# Minibinder mutations against a DUF192 domain-containing protein

A loop-borne tryptophan is the most distinctive residue of this site on the target, a DUF192 domain-containing protein from Cyanophyceae. The binder is an 88-residue minibinder.

Target sequence: MSCGKPRGLGPALVITLTLASSVSLAQQPQQLPPEASFTAGRQQVLLEVARTPAQQSVGLMYRTGLDPNRGMLFPYSPPRLVNFWMKNVPFGLDLVFMRNGVIQGITAAAPCRRDPCPLYPSPGPVDQVVELAAGRAEALGLRLGQSLEIRPHSSPSSLQDIKERP

Starting binder sequence: DDDEFRPISKEEIKKLIEALEEALENDADPEEIVEKLEEAGAPAYVIKFFKNPDNAGSYQTFLQMLKDAYEKGANLSGPPGSRQLVFN

This is the structural model for those sequences.
Amino acid sequence: MSCGKPRGLGPALVITLTLASSVSLAQQPQQLPPEASFTAGRQQVLLEVARTPAQQSVGLMYRTGLDPNRGMLFPYSPPRLVNFWMKNVPFGLDLVFMRNGVIQGITAAAPCRRDPCPLYPSPGPVDQVVELAAGRAEALGLRLGQSLEIRPHSSPSSLQDIKERP
Amino acid sequence: DDDEFRPISKEEIKKLIEALEEALENDADPEEIVEKLEEAGAPAYVIKFFKNPDNAGSYQTFLQMLKDAYEKGANLSGPPGSRQLVFN
């Protein structure tokens, strides 16, 4: 029923279910185009880009996981101090804090099962944050002080066999 | 309707801290907290945080974020309860 309908805001489905308990904060995960990428060694990671305030507010919330070769980029202009948290993210992430193409910090963020959820502050003003699946920063050999080039990515042709990716 | 993350100044942050500290010390319920924050001039994205019952366990965390921002002289410019809070 809920597979990819762009309406999103239909309380009609809620009415069909009836007798809903009290309040529902039914937020939906977002899917963003993977318009950026980076390469580390021989591995490419595709990044969905959360550009608008609305996209950045949701991020990876309400998803069930993150493919190891996928991540999310949060750009900031001008550079800003940021605090991240894992509310509504039920899987672990690596947070990669960057400024001027240089990694300023890498933080492992655990899923948050119960309030209060911890904050993960940037180590200073940053212009990009990259979220990766837990453990990927280490697996890719990313290190504090490393230059990491985030590039535009445009991939108009998948081989049409990638239909099962939600 | 306010989709924009307008920055709130150090002076506005101080008003929010005072209102929220008093409300939490008095065990105010969420509706009273929202009223106090509205009276203190909180932007809509802050009000949204306190209207969301999923955030009730995070009110002290939000207060601490305001206090940290005030001490650093930073503006708060990101929504609480989102994937990140953004300061100037």
């Amino acid at each position: 029923m809920s597979c990819g309908k762009p309406r999103g805001l239909g309380p009609a489905l809620v009415i069909t279910l009836t007798l809903a308990s009290s309040v529902s904060l039914a937020q939906q995960p977002q899917q963003l185009p993977p318009e950026a990428s980076f390469t580390a060694g021989r591995q490419q990671v595709l990044l969905e880009v959360a550009r608008t305030p609305a996209q950045q507010s949701v991020g990876l919330m309400y998803r069930t996981g993150l493919d190891p070769n996928r991540g999310m980029l949060f750009p900031y202009s001008p550079p800003r101090l940021v605090n991240f948290w894992m509310k509504n993210v039920p899987f672990g992430l690596d947070l990669v804090f960057m400024r001027n193409g240089v990694i300023q910090g890498i933080t492992a963020a655990a899923p948050c099962r119960r309030d209060p959820c911890p904050l993960y502050p940037s180590p200073g003003p940053v212009d990009q944050v990259v979220e990766l699946a837990a453990g990927r920063a280490e697996a890719l050999g990313l290190r504090l002080g490393q230059s990491l080039e985030i590039r535009p990515h445009s991939s108009p042709s998948s081989l049409q066999d990638i239909k099962e990716r939600p | 309707d306010d989709d924009e993350f307008r920055p709130i100044s150090k002076e506005e942050i101080k008003k929010l801290i005072e209102a929220l500290e008093e409300a939490l010390e008095n065990d105010a319920d969420p509706e009273e907290i929202v009223e106090k924050l509205e009276e203190a001039g909180a932007p809509a994205y802050v009000i949204k945080f306190f209207k969301n019952p999923d955030n009730a366990g995070s009110y002290q965390t939000f207060l601490q974020m305001l206090k940290d921002a005030y001490e650093k002289g930073a503006n708060l410019s990101g929504p609480p309860g989102s994937r990140q809070l953004v300061f100037n």

All structures and changes in binding described here are computed, and none is measured. Each variant is made from and compared with the reference, the best design so far. Mutated positions always belong to the binder.

## 1. I to T at position 13

I13 lies in helix 1, and its contacts are unknown because the starting design cannot be placed reliably on the target. With I to T, the modelled complex seems far more tightly bound, and this variant becomes the reference. T13 makes no consistent contact with the target, so contacts do not explain the gain.

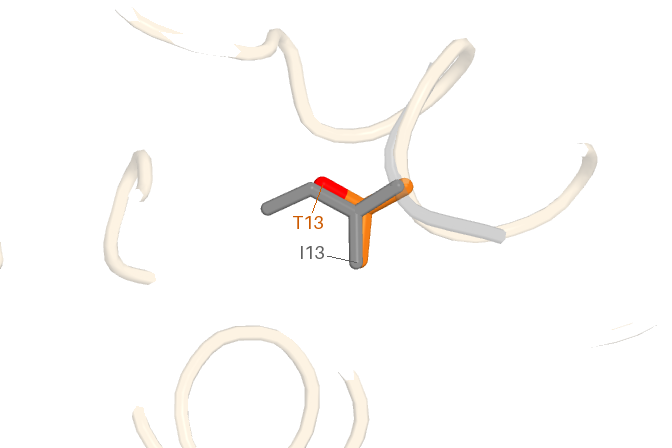
I to T at position 13, with the old binder overlaid on the new pose, the old side chain gray and the new one orange; target residues, blue in close-ups, are too distant to appear. Here and below, any dashes link polar atoms that lie close in one sampled model; some don't hold up in repeat predictions, and the text doesn't count them.

## 2. P to M at position 53

The binder's P53, in helix 4, has no regular partner on the target. The predicted effect of changing it to M is a far looser hold, so P stays. The variant has no dependable docking position. Proline may help shape this part of the binder.

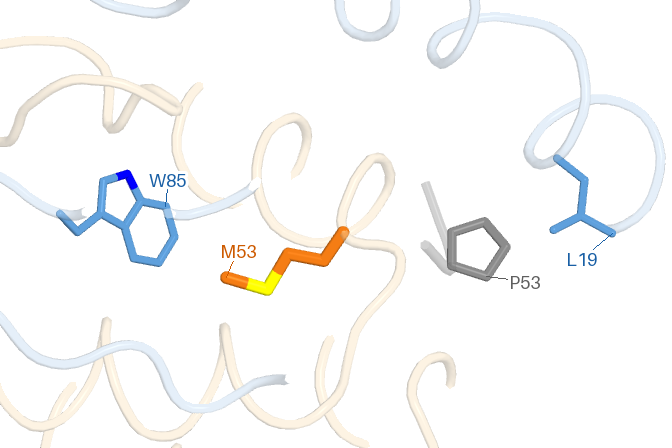
P to M at position 53, overlaid on the reference pose, with target L19 and W85.

## 3. S to F at position 77 and N to D at position 88

Binder S77, in strand 1, makes no consistent contact, while binder N88, in a loop, grazes target R80. The binder bearing both mutations is predicted to stick better than the reference, and both carry forward.

F77 rests against target P53, and D88 has no lasting partner. The backbone of binder D54 gains a hydrogen bond to target K87, while binder R83 loses one to the backbone of target W85. An aromatic ring against proline plausibly helps, but this variant cannot separate the two mutations.

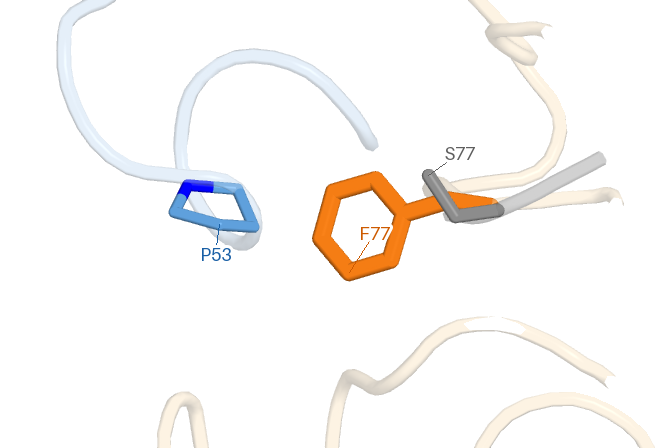
S to F at position 77, with target P53.

## 4. F to M at position 77

Binder F77 lies against target P53. Following F to M, the target is expected to be bound less well, so F is kept. M77 only brushes target R80, suggesting that a flexible chain replaces the flat ring poorly.

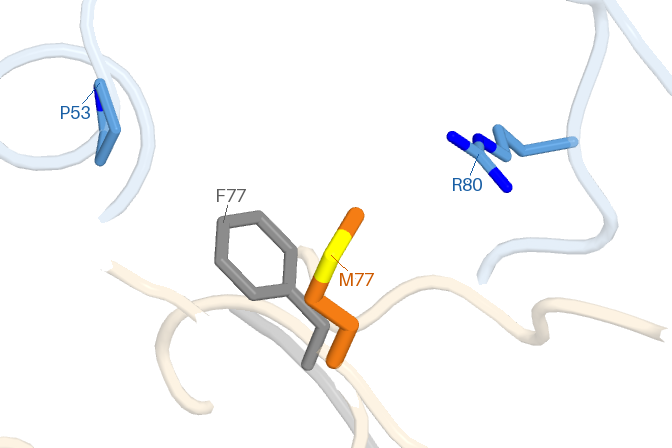
F to M at position 77, with target P53 and R80.

## 5. G to F at position 57

Binder G57, in helix 4, just reaches target D115. With F in place, the prediction is for far worse binding, and G stays. No reliable pose emerges, perhaps because a bulky ring does not fit where the helix approaches the target.

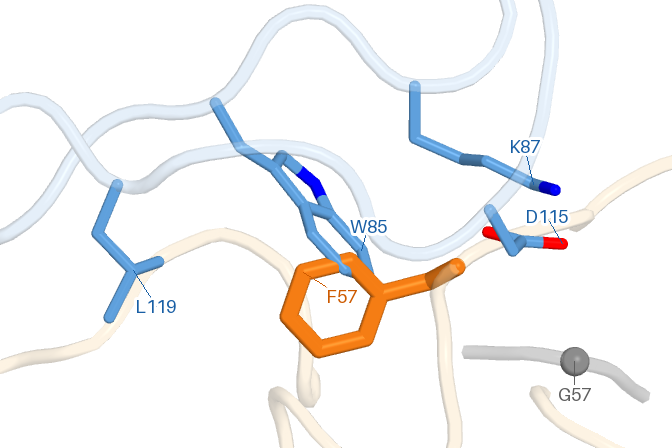
G to F at position 57, overlaid on the reference pose, with target W85, K87, D115 and L119.

## 6. M to S at position 65

Binder M65, in helix 4, leans on target L119. Against the reference, the M to S variant ranks far lower for predicted binding and is dropped. Its placement is uncertain. Small, polar serine probably cannot supply the hydrophobic contact with leucine.

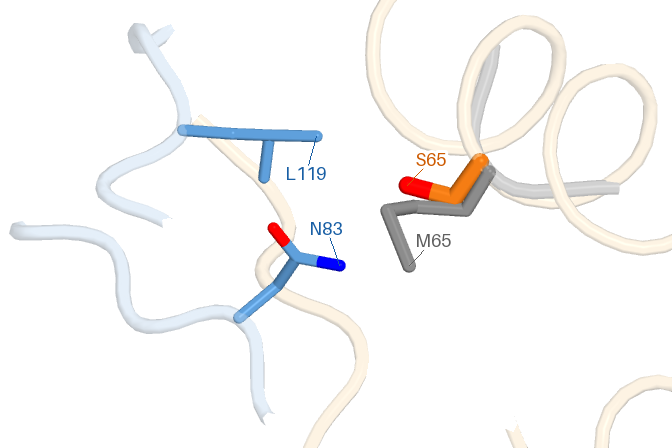
M to S at position 65, overlaid on the reference pose, with target N83 and L119.

## 7. L to Q at position 85

Binder L85, in strand 2, nestles against target L81, and their backbones share a hydrogen bond. With L to Q, the modelled complex seems far more loosely bound, so L remains. The variant finds no convincing pose. Glutamine could form the same backbone bond, which suggests that the nonpolar side chain matters.

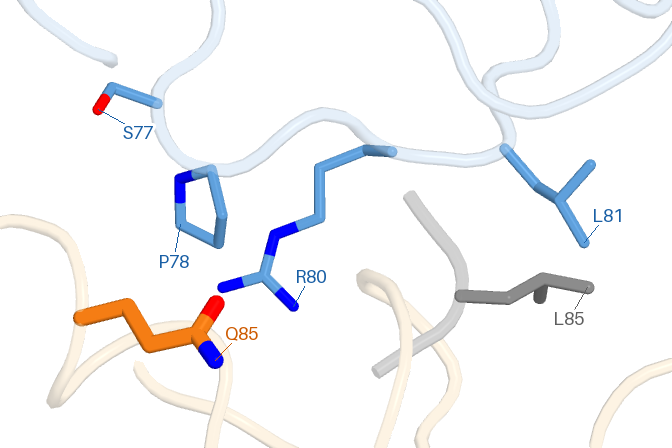
L to Q at position 85, overlaid on the reference pose, with target S77, P78, R80 and L81.

## 8. E to F at position 31

Binder E31, in helix 2, has no persistent target contact. Changing it to F leaves the predicted hold about the same, and the reference is unchanged. F31 also lacks a partner, so this position probably lies outside the interface.

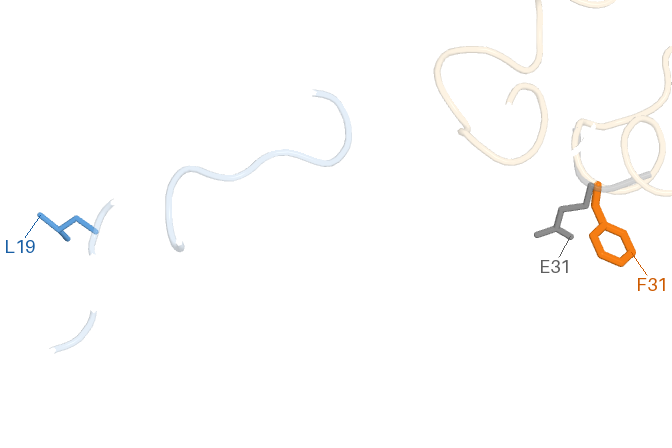
E to F at position 31, with target L19.

## 9. R to F at position 83

Binder R83 sits in a loop, hydrogen-bonded backbone to backbone with target N83. The binder bearing R to F is predicted to stick far better and becomes the reference.

F83 keeps that bond and adds packing against target W85 and L119, a nonpolar surface that likely suits a ring better than a charged group. Nearby, binder P79 now meets target W85, while binder P80 and G81 engage target S57 through packing and a backbone hydrogen bond, respectively.

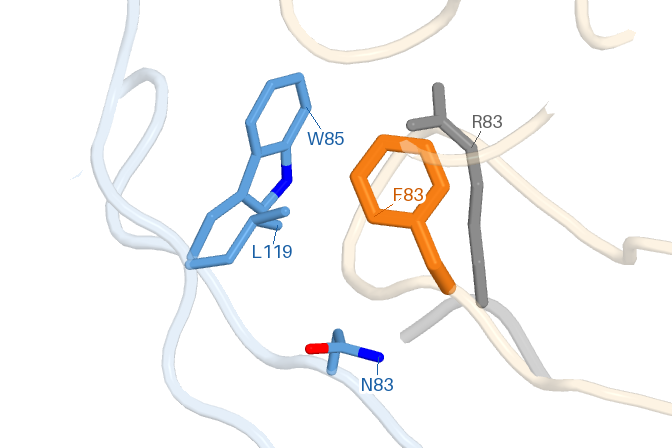
R to F at position 83, with target N83, W85 and L119.

## 10. N to F at position 55

Binder N55, in helix 4, lies against target K87 and hydrogen-bonds to target N88. Following N to F, the target is expected to be bound far less well, so N stays.

F55 contacts target M61, W85 and K87 but loses the bond to N88. Despite new hydrogen bonds elsewhere, binder P79 and P80 leave target W85 and S57. The added nonpolar surface apparently cannot make up for these losses.

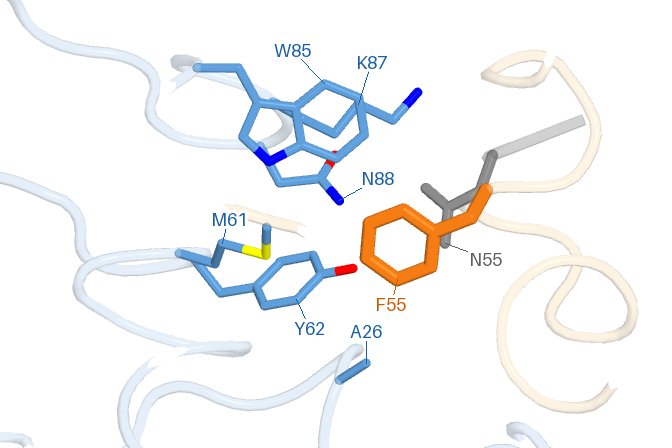
N to F at position 55, with target A26, M61, Y62, W85, K87 and N88.

## 11. F to P at position 83

Binder F83 bonds to the backbone of target N83 and touches target W85 and L119. With P in place, the computed binding is far worse, and F is retained. P83 only skims target N83, and the binder shifts. Proline lacks both an aromatic ring and a backbone NH, so it probably undermines packing and hydrogen bonding together.

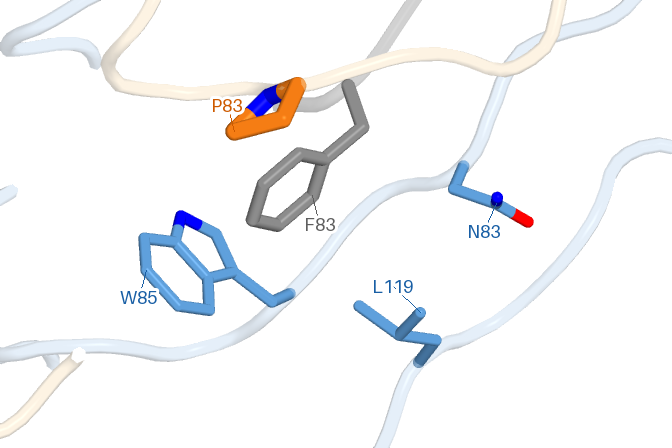
F to P at position 83, with target N83, W85 and L119.

## 12. M to Q at position 65

In the current reference, binder M65 contacts target N83 and L119. The M to Q variant ranks far lower for predicted binding and is set aside. Q65 still reaches L119 but not N83, and the binder moves, losing other contacts. Together with the serine result, this suggests a need for nonpolar character, since similar length is not enough.

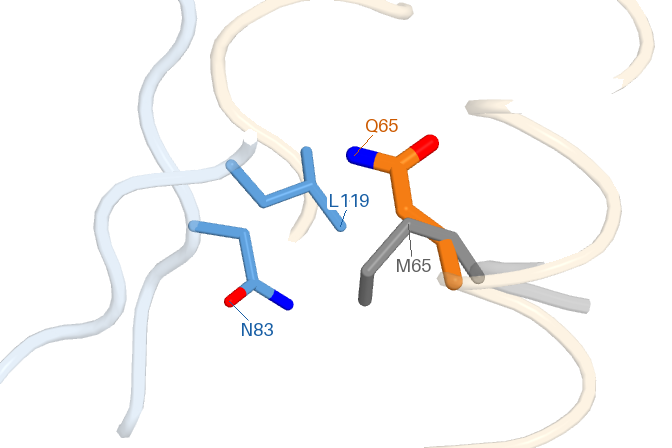
M to Q at position 65, with target N83 and L119.

## 13. F to L at position 5

Binder F5, in a loop, covers P53 and A54 on a target helix. With F to L, the modelled complex seems far more loosely bound, so F stays. L5 reaches only P53, the pose changes, and binder N55 and S58 lose hydrogen bonds to target N88 and D115. The larger ring may help hold the whole binder in position.

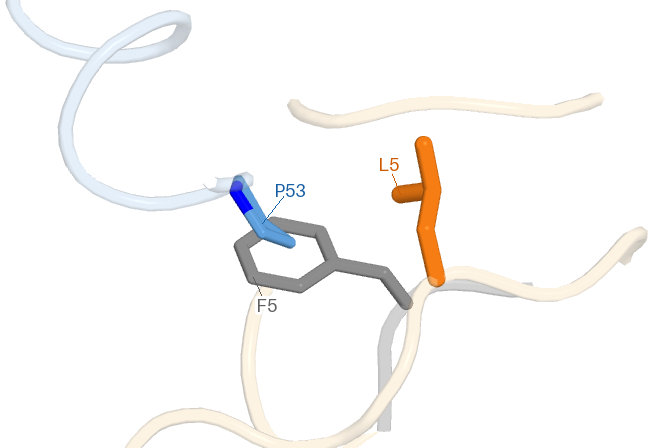
F to L at position 5, with the old binder overlaid on the new pose and target P53 shown.

## 14. Q to Y at position 84

Binder Q84, in strand 2, hydrogen-bonds to target Q56 and lies against target Y76 and V82. The predicted effect of Q to Y is a far looser hold, and Q is kept. Y84 preserves that packing and adds target R80, but loses the bond to Q56. Glutamine's slimmer, amide-tipped chain probably fits this partly polar spot better.

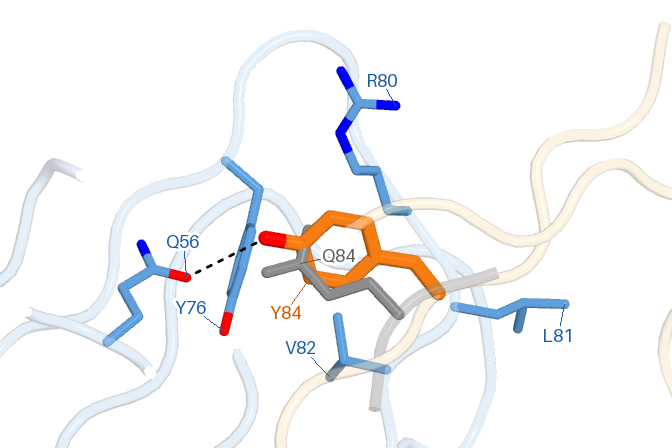
Q to Y at position 84, with target Q56, Y76, R80, L81 and V82.

## 15. V to A at position 86

Binder V86, in strand 2, sits against target R80. The binder bearing V to A is predicted to stick far worse, so V remains. A86 hardly reaches R80, and contacts rearrange elsewhere. Valine's branched side chain may steady the strand against the arginine.

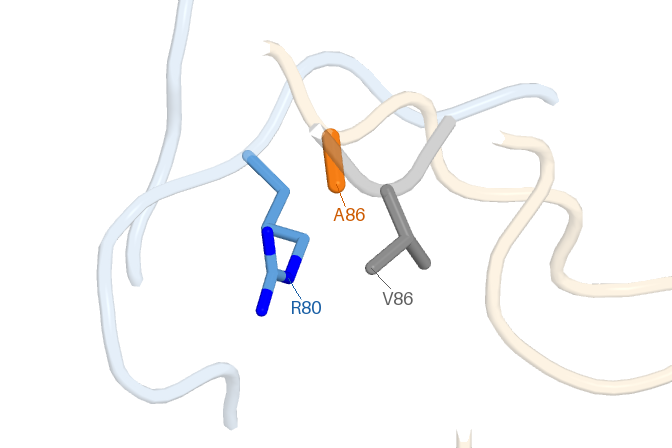
V to A at position 86, with target R80.

## 16. L to D at position 85

Binder L85 meets target L81 through both backbone and side chain. Following L to D, the target is expected to be bound far less well, and the mutation is dropped. The variant cannot be docked with confidence. As with glutamine, a polar group is likely a poor partner for leucine, and burying a charge would add to the cost.

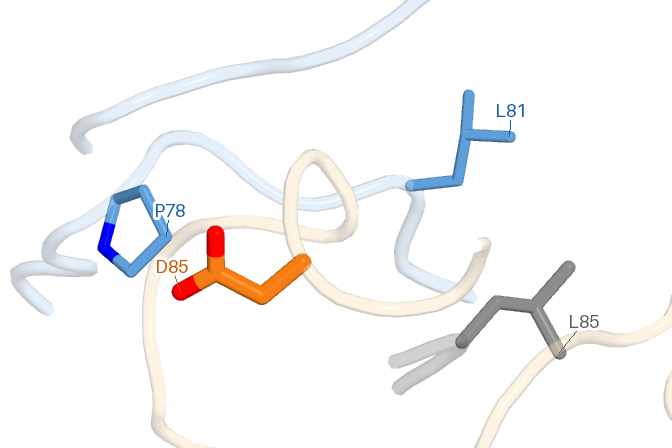
L to D at position 85, overlaid on the reference pose, with target P78 and L81.

## 17. F to M at position 83 and L to N at position 85

Binder F83 engages target N83, W85 and L119, while binder L85 pairs with target L81. With both mutations in place, the prediction is for far worse binding, and neither is kept. No trustworthy pose results. This fits the other polar replacements at position 85, but losing the ring at 83 may also contribute.

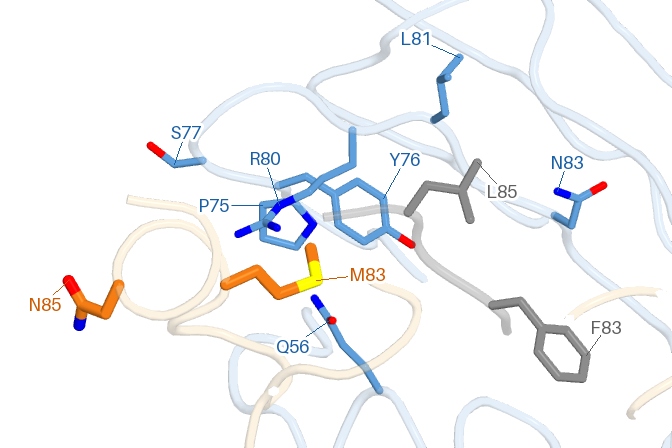
F to M at position 83 and L to N at position 85, overlaid on the reference pose, with target residues including Y76, R80, L81 and N83.

## What this target wants from a binder

The best design combines I to T at position 13, S to F at 77, R to F at 83 and N to D at 88. It has a confidently modelled interface and is predicted to bind far better than the start.

Final binder sequence: DDDEFRPISKEETKKLIEALEEALENDADPEEIVEKLEEAGAPAYVIKFFKNPDNAGSYQTFLQMLKDAYEKGANLFGPPGSFQLVFD

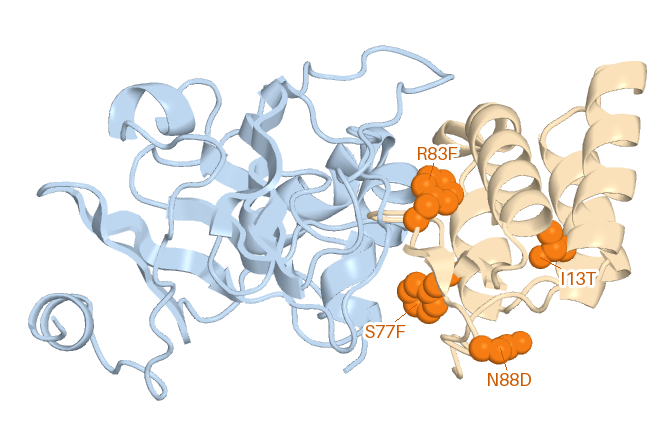
The final complex, with the target pale blue, the binder pale orange and side chains that differ from the start as orange spheres.

The predictions favor nonpolar cover for target W85 and L119, with an aromatic ring at binder position 83 reaching both and methionine at 65 against L119. Binder F49, S58, T61 and P79 also surround the tryptophan. Along target residues 80 to 83, they favor backbone pairing supported by binder Q84, L85 and V86. Near the target's P53 helix, phenylalanine is preferred at binder positions 5 and 77. Polar binder residues N55 and S58 supply hydrogen bonds to target K87, N88 and D115, while binder T13 and P53 are favored without evident contacts.

The predictions argue against polar residues at binder positions 65 and 85, proline at 83, smaller side chains at 5 and 86, and bulky aromatics at 55, 57 and 84.